Designing a nanobody against a DUF3127 domain

The target was a DUF3127 domain-containing protein from Bacteroidota: MDIAGKIIQILPEVGGQSAKGPWKKQEFIIETQEQFPKKVCLSNWNDKVVLTQAMIGSDVQASINLESREYNGRWYTEIRVWKMESMASGSSSSQQMPPPPTDIPPLSEETDLDDMPF

The starting nanobody, numbered sequentially rather than by an antibody scheme, was: QVQLVESGGGLVQAGGSLRLSCAASGSIGFIYVTGWYRQAPGKQRELVATIDYRGYIDYADSVKGRFTISRDNAKNTVYLQMNSLKPEDTAVYYCRHVALLEDDPEDYWGQGTQVTVSS

Co-folded model of the target and the binder:
């Protein structure tokens, strides 16, 4: 399954050790480019795709797995990315729509590293 | 091997307080829910309280207003503050971590700590 959007935020990385070795998880937010944009939180496990702060504002297409798990009547959904491509390269069509609004990355772009497990 | 270690149990008089701790030793995936359960002799194990990775908390009706679940992320430890204890709170209390390693679910239980409330 694929989803396209603009990366608007990259959240702090979390990590630890498991019986299968070290692990890490980093969530990031994309905004869809539909008539009524939606914000979607994706999970990047073990650097499966490249995520850097410089990528905020980039248009991407992400290949994702969706899975929900139930615990005590509450459902937990994870959207795991396994492939991601920039949409800025290779396009031959010029932009026919106005560019995104004057929104610049949020003022809080400092890397507040939260390495607590959750 | 992952071990969940409960501590803080013991004997207390009715109306008293105890604070239970649950610490994980060893390697564990991303914990998305932690729960406290209890089992009295001859009864089924019941849920007491949960806290999830987003900070949402749920309590059993029987403990609302008396028990408080909390988490110290720096110590990777979850607590259960038990106030206004009653004899019917007497049970073995178990900690449970429900975790995920990417798409691989993990479910860990502690060995339990005894709480005894005397009248």
């Amino acid at each position: 399954m694929d989803i396209a959007g603009k990366i608007i935020q990259i959240l702090p990385e979390v990590g630890g050790q498991s019986a299968k070795g070290p692990w890490k998880k980093q969530e990031f937010i994309i905004e869809t480019q539909e008539q009524f944009p939606k914000k979607v939180c994706l999970s990047n496990w073990n650097d499966k795709v490249v995520l850097t702060q410089a990528m905020i504002g980039s248009d991407v297409q992400a290949s994702i797995n969706l899975e929900s798990r139930e615990y005590n009547g509450r459902w937990y959904t994870e959207i795991r990315v396994w492939k991601m491509e920039s949409m800025a390269s290779g396009s031959s069509s010029s932009q026919q729509m106005p560019p995104p609004p004057t929104d610049i990355p949020p003022l809080s772009e400092e890397t507040d590293l939260d390495d607590m497990p959750f | 091997q992952v071990q969940l270690v409960e501590s803080g149990g013991g004997l207390v008089q009715a109306g008293g307080s105890l604070r239970l701790s649950c610490a994980a030793s060893g390697s564990i995936g991303f914990i998305y829910v932690t729960g406290w359960y209890r089992q009295a002799p001859g009864k089924q194990r019941e849920l007491v309280a949960t806290i999830d990775y987003r900070g949402y908390i749920d309590y059993a009706d029987s403990v609302k207003g008396r028990f408080t679940i909390s988490r110290d992320n720096a110590k990777n430890t979850v607590y259960l503050q038990m106030n206004s204890l009653k004899p019917e709170d007497t049970a073995v209390y178990y900690c449970r971590h429900v975790a995920l390693l990417e798409d691989d679910p993990e479910d860990y239980w502690g060995q339990g700590t005894q709480v005894t409330v005397s009248s």

All structures and changes in binding described here were predicted by computer, and none was measured in the laboratory.

The first design was p.Gly29Tyr + p.Phe30Gly + p.Leu101Asp. In the binder's CDR1, Gly29 grazed target Trp23, and Phe30 lay against target Val14, Trp23 and Lys25. In CDR3, Leu101 rested on target Ser18, Lys20 and Trp23. These substitutions were expected to weaken the complex greatly, and the starting sequence remained the parent. No reliable binding arrangement emerged. Losing the phenylalanine ring may have cost hydrophobic contact, but the three effects could not be separated.

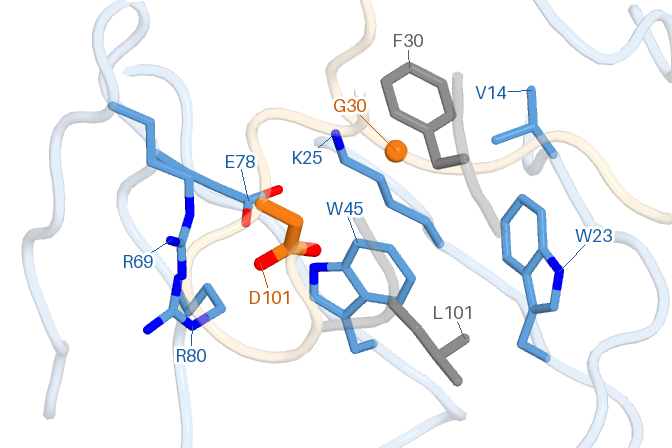
Substitutions p.Leu101Asp + p.Phe30Gly, laid onto the parent's pose near target Val14, Trp23, Lys25 and Trp45, with old side chains gray, new ones orange and target residues blue. In every panel, a dashed line is a polar contact in that particular model; the text counts only contacts that most of the models share.

Next came p.Asp103Gly, at a CDR3 residue whose backbone hydrogen-bonded to target Arg69. Predicted affinity went down, and the parent was kept. Glycine made the same bond, so the contacts did not explain the loss. A more flexible loop, or one less negative charge near the arginine, may have mattered.

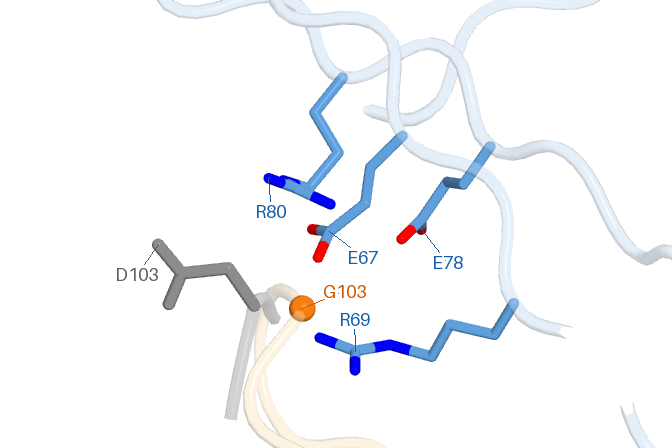
Substitution p.Asp103Gly with target Glu67, Arg69, Glu78 and Arg80.

The third design, p.Val98Ile + p.Leu101Gly, altered two CDR3 residues: Val98, which sat against target Tyr71, and Leu101, beside target Ser18, Lys20 and Trp23. Relative to the parent, it was predicted to be a much poorer binder and was dropped. It could not be placed on the target with confidence. Glycine may have left a gap, or isoleucine may have crowded the tyrosine.

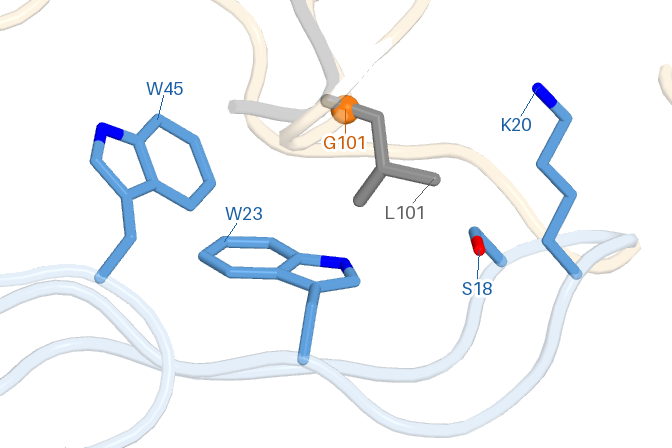
Substitution p.Leu101Gly with target Ser18, Lys20, Trp23 and Trp45.

In the fourth design, p.Leu101Asp alone replaced the leucine that lay on target Ser18, Lys20 and Trp23. The variant showed a computed gain in affinity and became the parent. Aspartate stayed against Ser18 and Lys20, adding a hydrogen bond to the serine and a salt bridge to the lysine. A carboxylate probably suited this polar, positively charged loop better than a hydrocarbon did. The result also pointed to the CDR1 substitutions as the likely problem in the first design.

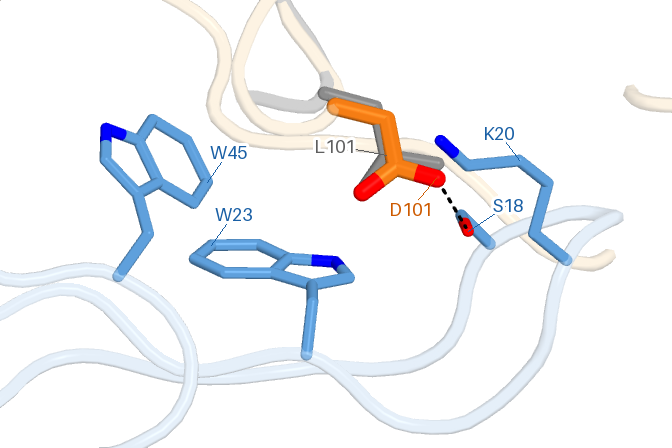
Substitution p.Leu101Asp with target Ser18, Lys20, Trp23 and Trp45.

The fifth design was p.Asp52Glu + p.Asp101Thr. Asp52, in CDR2, packed against target Tyr76 and hydrogen-bonded to it, while Asp101 held target Ser18 and Lys20. For the complex, this was modelled as an affinity-reducing change, so the parent stood. Glu52 still touched Tyr76 but lost the bond, and Thr101 only brushed its neighbors. New hydrogen bonds from binder Tyr53 to target Lys25 and Glu27 apparently did not make up for the lost polar contacts.

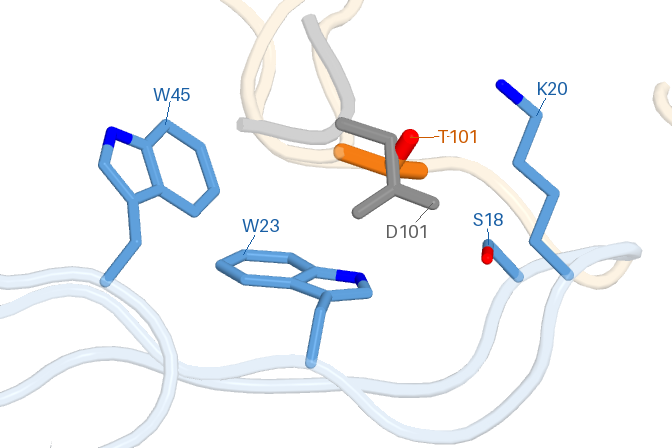
Substitution p.Asp101Thr with target Ser18, Lys20, Trp23 and Trp45.

Design six combined p.Tyr56Gly + p.Leu100Ser. Tyr56, in CDR2, scarcely reached target Arg74, and Leu100, in CDR3, leaned on target Arg69. The pair was expected to weaken the complex and was not retained. Ser100 hydrogen-bonded to Arg69, and salt bridges appeared elsewhere, but binder Tyr32 and Thr50 lost their packing on target Tyr76 and Tyr71, respectively. That packing may have been worth more than the added polar contacts.

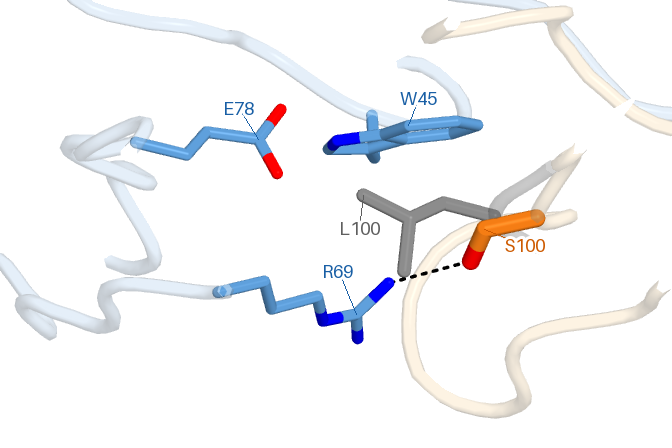
Substitution p.Leu100Ser with target Trp45, Arg69 and Glu78.

Design seven, p.Tyr32Ile + p.Val33Gln, changed adjacent CDR1 residues. Tyr32 lay against target Tyr76, and Val33 against both Tyr71 and Tyr76. Predicted affinity went up, and this became the parent. Ile32 packed against both tyrosines. Gln33 rested on Tyr71 and hydrogen-bonded to its backbone, as well as to target Asn72 and Tyr76. The binder's framework Tyr37 moved its hydrogen bond from Tyr71 to Asn72. Glutamine's amide, which both donates and accepts hydrogen bonds, offered a plausible explanation, although neither substitution was tested alone.

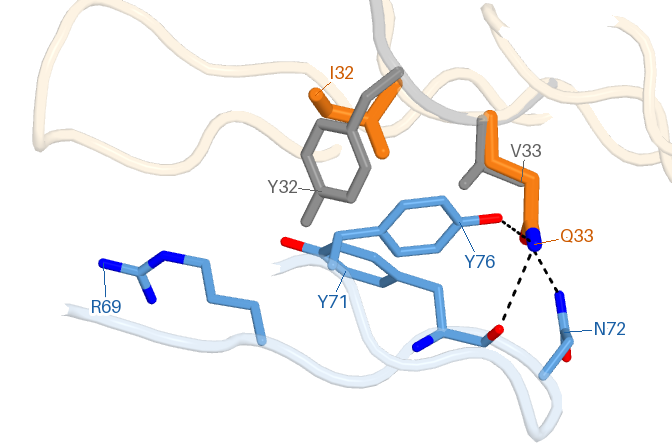
Substitutions p.Val33Gln + p.Tyr32Ile with target Arg69, Tyr71, Asn72 and Tyr76.

Design eight was p.Ile57Tyr + p.Leu100Asn + p.Pro105Tyr. Ile57, in CDR2, only skimmed target Arg74. In CDR3, Leu100 now lay against target Trp45 and Glu78, and Pro105 against target Arg69. Compared with the parent, the variant was predicted to be a better binder, and all three substitutions were carried forward. Tyr57 remained marginal. Asn100 kept the Trp45 contact and hydrogen-bonded to Glu78, while Tyr105 covered target Glu67 and Arg69 and hydrogen-bonded to Arg80. Binder Asp101 gained contact with target Trp23 but lost its salt bridge, and Asp103 lost its backbone bond. Neutral polar groups may have suited this patch of mixed charges, though the credit could not be divided.

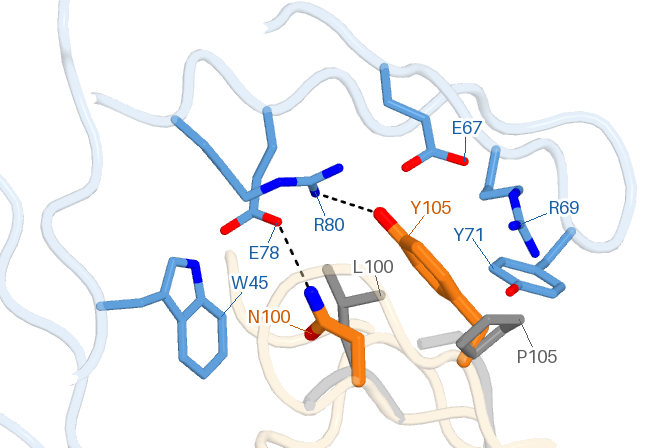
Substitutions p.Pro105Tyr + p.Leu100Asn with target Trp45, Glu67, Arg69, Glu78 and Arg80.

Design nine was p.Ile32Tyr + p.Glu102Asp + p.Tyr105Pro. Ile32 touched target Tyr76, and Tyr105 spanned target Glu67, Arg69 and Arg80. Glu102, in CDR3, lay on target Trp45, formed a salt bridge with Lys48 and made a backbone hydrogen bond to Arg80. The variant showed a large computed loss in affinity and was set aside. Tyr32 traded its packing for hydrogen bonds to target Lys25 and Glu78. Asp102 kept Trp45 and Lys48, and Pro105 touched only Arg69. Both bonds to Arg80 disappeared, as did that from binder Asn100 to Glu78, which suggested that CDR3 had lost important anchoring.

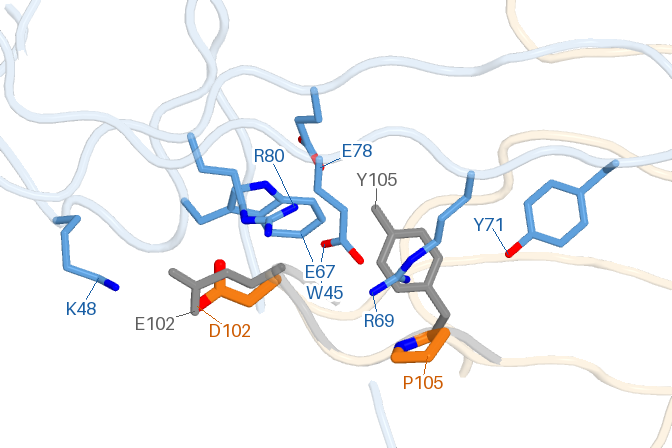
Substitutions p.Glu102Asp + p.Tyr105Pro with target Trp45, Lys48, Glu67, Arg69 and Arg80.

In design ten, p.Gly29Trp + p.Tyr105Gln, the glycine had lightly touched target Gln17, Ser18 and Trp23, and the tyrosine had engaged target Glu67, Arg69 and Arg80. This was modelled as a strongly affinity-reducing change, and the parent was kept. The binder shifted on the target. Trp29 packed against target Ser18 and Lys20 and hydrogen-bonded to the serine, while binder Asp101 lost its own bond there. Gln105 kept Arg69 and bonded to target Tyr71, but binder Asn100 left Trp45 and Glu78. The bulky tryptophan may have competed with CDR3 for the same target loop.

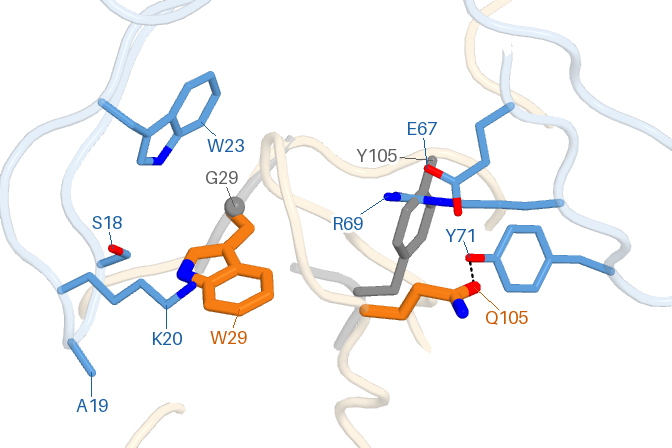
Substitutions p.Tyr105Gln + p.Gly29Trp with target Ser18, Lys20, Glu67, Arg69 and Tyr71.

Design eleven paired p.Arg54Tyr + p.Tyr105Arg. Arg54, in CDR2, lay against target Tyr76, and Tyr105 contacted target Glu67, Arg69 and Arg80. The pair was expected to weaken the complex substantially and was discarded. Tyr54 kept the packing and hydrogen-bonded to target Glu27. Arg105 formed a salt bridge with Glu67 but also sat close to the positive Arg69, and the bond to Arg80 was gone. Repulsion probably offset the new ion pair, and binder Asp58 also lost its salt bridge with target Arg74.

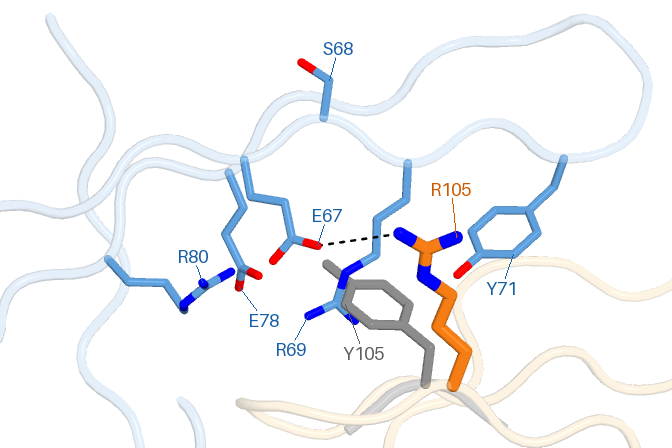
Substitution p.Tyr105Arg with target Glu67, Arg69, Glu78 and Arg80.

Design twelve was p.Gln33Leu + p.Val98Phe. Both old residues packed against target Tyr71, and Gln33 also hydrogen-bonded to its backbone and to target Asn72 and Tyr76. Predicted affinity fell, leaving the parent in place. Leu33 packed against both tyrosines, and Phe98 against target Arg69 and Tyr71. Leucine's side chain cannot form hydrogen bonds, and the extra hydrophobic contact seemingly did not replace those of glutamine.

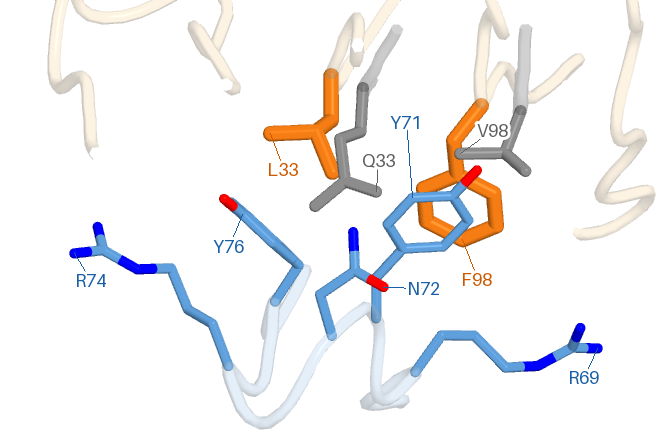
Substitutions p.Gln33Leu + p.Val98Phe with target Arg69, Tyr71, Asn72 and Tyr76.

Design thirteen was p.Ile32Phe + p.Asp52Glu + p.Glu106Asp. Ile32 and Asp52 both touched target Tyr76, the aspartate also through a hydrogen bond, while Glu106, in CDR3, grazed target Ser18 and Ala19. Against the parent, it was predicted to be a far poorer binder and was not kept. Phe32 packed on target Tyr71 instead, Glu52 again lacked the bond to Tyr76, and Asp106 made no lasting contact. Binder Gln33 lost its hold on Tyr71, so the larger side chains at 32 and 52 may have disturbed a close fit.

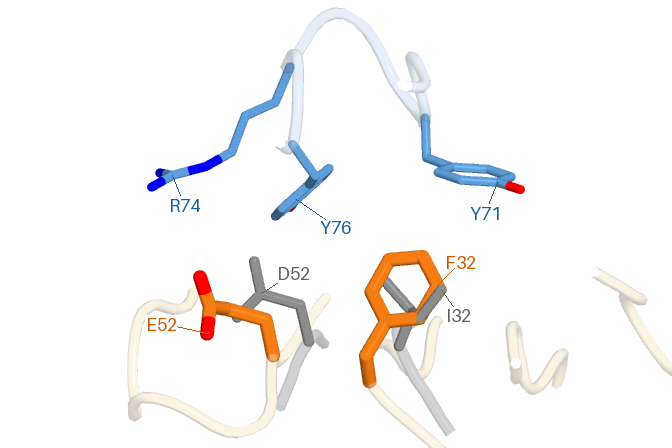
Substitutions p.Asp52Glu + p.Ile32Phe with target Tyr71, Arg74 and Tyr76.

Design fourteen, p.Asp52Tyr + p.Asp101Asn + p.Asp104Asn, replaced three aspartates. Asp52 was bonded to target Tyr76, Asp101 was bonded to target Ser18 and lay against Lys20 and Trp23, and Asp104, in CDR3, formed a salt bridge with Lys20. The variant showed a steep computed loss in affinity, and the parent stayed. No dependable model of the complex resulted. Removing two negative charges beside Lys20 was a plausible cause, as was the added bulk at position 52.

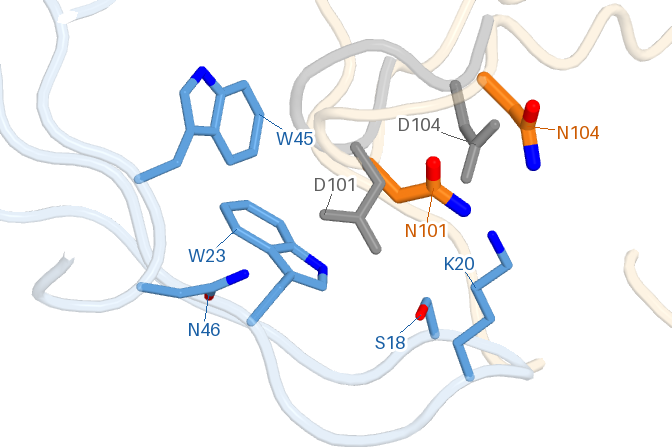
Substitutions p.Asp101Asn + p.Asp104Asn with target Ser18, Lys20 and Trp23.

In design fifteen, p.Ile32Trp + p.Asp52Met replaced two residues that packed against target Tyr76, with Asp52 also hydrogen-bonding to it. The change was modelled as sharply affinity-reducing and was not adopted. Both new side chains still touched Tyr76, but the bond from position 52 vanished, along with binder Gln33's hydrogen bonds to target Tyr71, Asn72 and Tyr76. Added bulk probably displaced the glutamine, showing how a substitution can cost a neighbor its contacts.

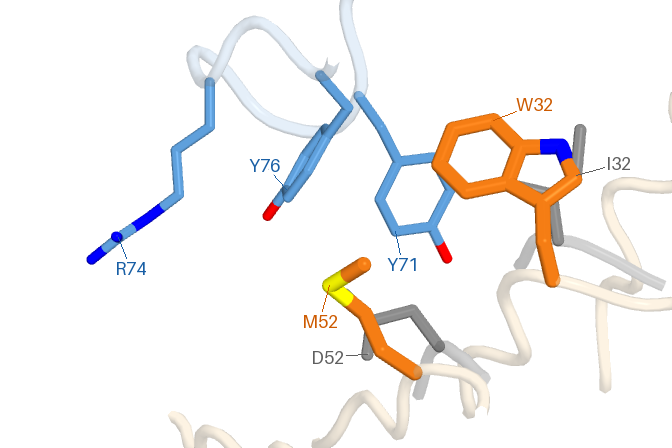
Substitutions p.Ile32Trp + p.Asp52Met with target Tyr71, Arg74 and Tyr76.

Design sixteen was p.Phe30Ile + p.Asp52Leu + p.Tyr105Arg. Phe30 lay on target Val14, Trp23 and Lys25, Asp52 was bonded to target Tyr76, and Tyr105 met target Glu67, Arg69 and Arg80. These substitutions were expected to weaken the complex severely, and the parent was retained. The binder's position was too uncertain for contacts to be read. Three separate parts of the interface had changed at once, so no single cause could be assigned.

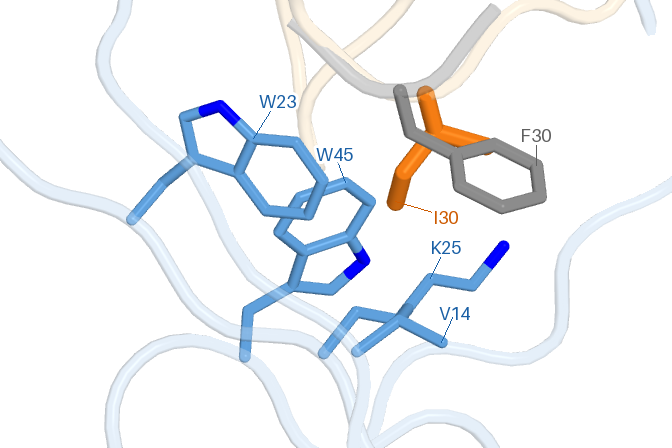
Substitution p.Phe30Ile, laid onto the parent's pose, with target Val14, Trp23, Lys25 and Trp45.

Design seventeen made the single substitution p.Tyr56Arg, where the tyrosine now rested against target Arg74. Predicted affinity stayed about the same, and the parent was not replaced. Arg56 kept the packing despite bringing like charges together. Binder Arg54 exchanged its contact with target Tyr76 for a salt bridge with Glu27. These effects may have cancelled, or position 56 may simply have been tolerant.

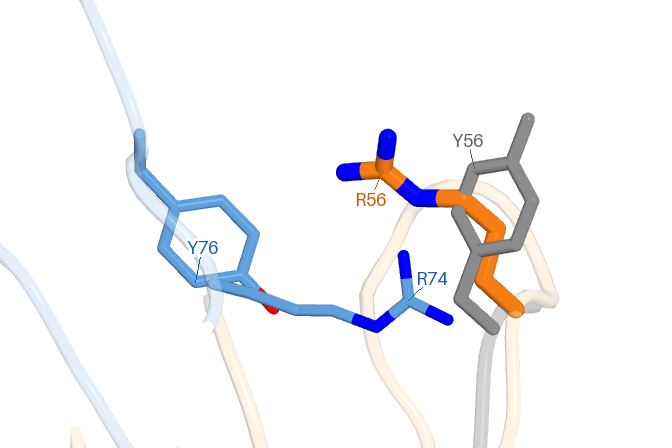
Substitution p.Tyr56Arg with target Arg74 and Tyr76.

Design eighteen was p.Gly29Trp + p.Tyr105Trp. Gly29 brushed target Gln17, Ser18 and Trp23, and Tyr105 packed against target Glu67 and Arg69 while bonding to Arg80. Relative to the parent, the variant was predicted to be a poorer binder and was dropped. Trp105 hydrogen-bonded to Glu67 and spread over target Arg69, Tyr71, Tyr76 and Glu78, but made no bond to Arg80. Trp29 again occupied target Ser18 and Lys20. Binder Asp101 lost Ser18, despite regaining its salt bridge, and Asn100 lost its bond to Glu78. Broader contact apparently did not compensate for the displaced hydrogen bonds.

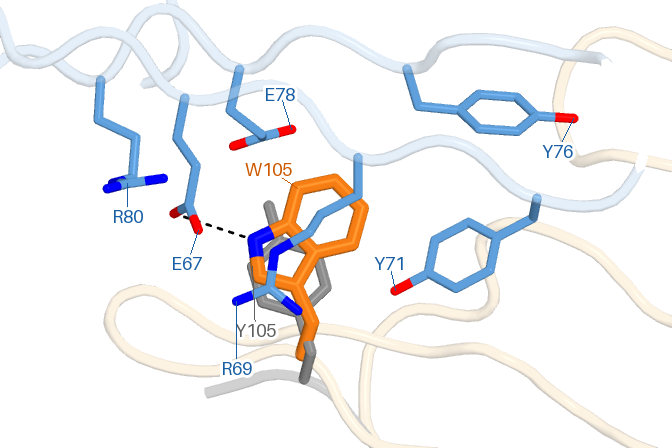
Substitution p.Tyr105Trp with target Glu67, Arg69, Tyr71, Tyr76, Glu78 and Arg80.

The best design overall was the eighth, carrying p.Tyr32Ile + p.Val33Gln + p.Ile57Tyr + p.Leu100Asn + p.Leu101Asp + p.Pro105Tyr. Its interface was modelled with confidence, and it was predicted to bind far better than the starting nanobody.

Its sequence was: QVQLVESGGGLVQAGGSLRLSCAASGSIGFIIQTGWYRQAPGKQRELVATIDYRGYYDYADSVKGRFTISRDNAKNTVYLQMNSLKPEDTAVYYCRHVANDEDDYEDYWGQGTQVTVSS

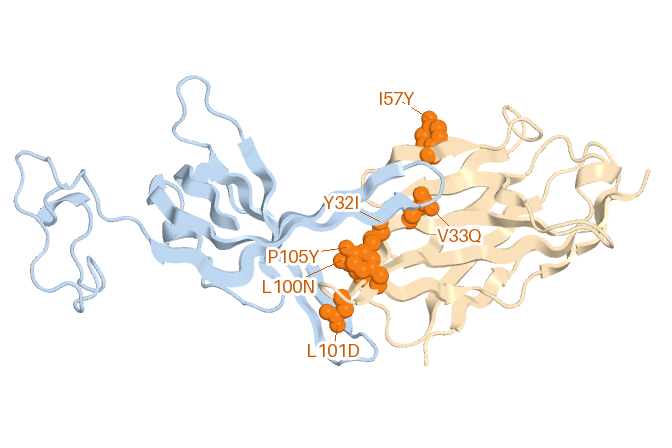
The whole final complex, with the target pale blue, the binder pale orange and side chains that differ from the start as orange spheres.

The predictions favored a binder that held three regions of the target. Around target Tyr71, Asn72, Arg74 and Tyr76, they favored compact hydrophobic residues at binder positions 32 and 98, a hydrogen-bonding glutamine at 33, a short aspartate at 52, and Asp58 paired with the arginine. Along target Val14 to Lys25, the preferred design had a backbone anchor at Ile28, an aromatic ring at 30, and aspartates at 101 and 104 beside Ser18 and Lys20. Across target Trp45, Lys48, Glu67, Arg69, Glu78 and Arg80, it had a small amide at 100, glutamate at 102 and a tyrosine at 105 that could both pack and hydrogen-bond.

The predictions disfavored designs with bulk at binder position 29, aromatic rings at 32, larger residues at 52, glycine at 103, or replacements for Phe30, Asp101 or Tyr105, including a positive charge beside target Arg69. Most of these preferences were inferred from combined substitutions, and only the aspartates at 101 and 103 were supported by single ones. Overall, the predictions favored side chains that added well-placed polar contacts without displacing those of their neighbors.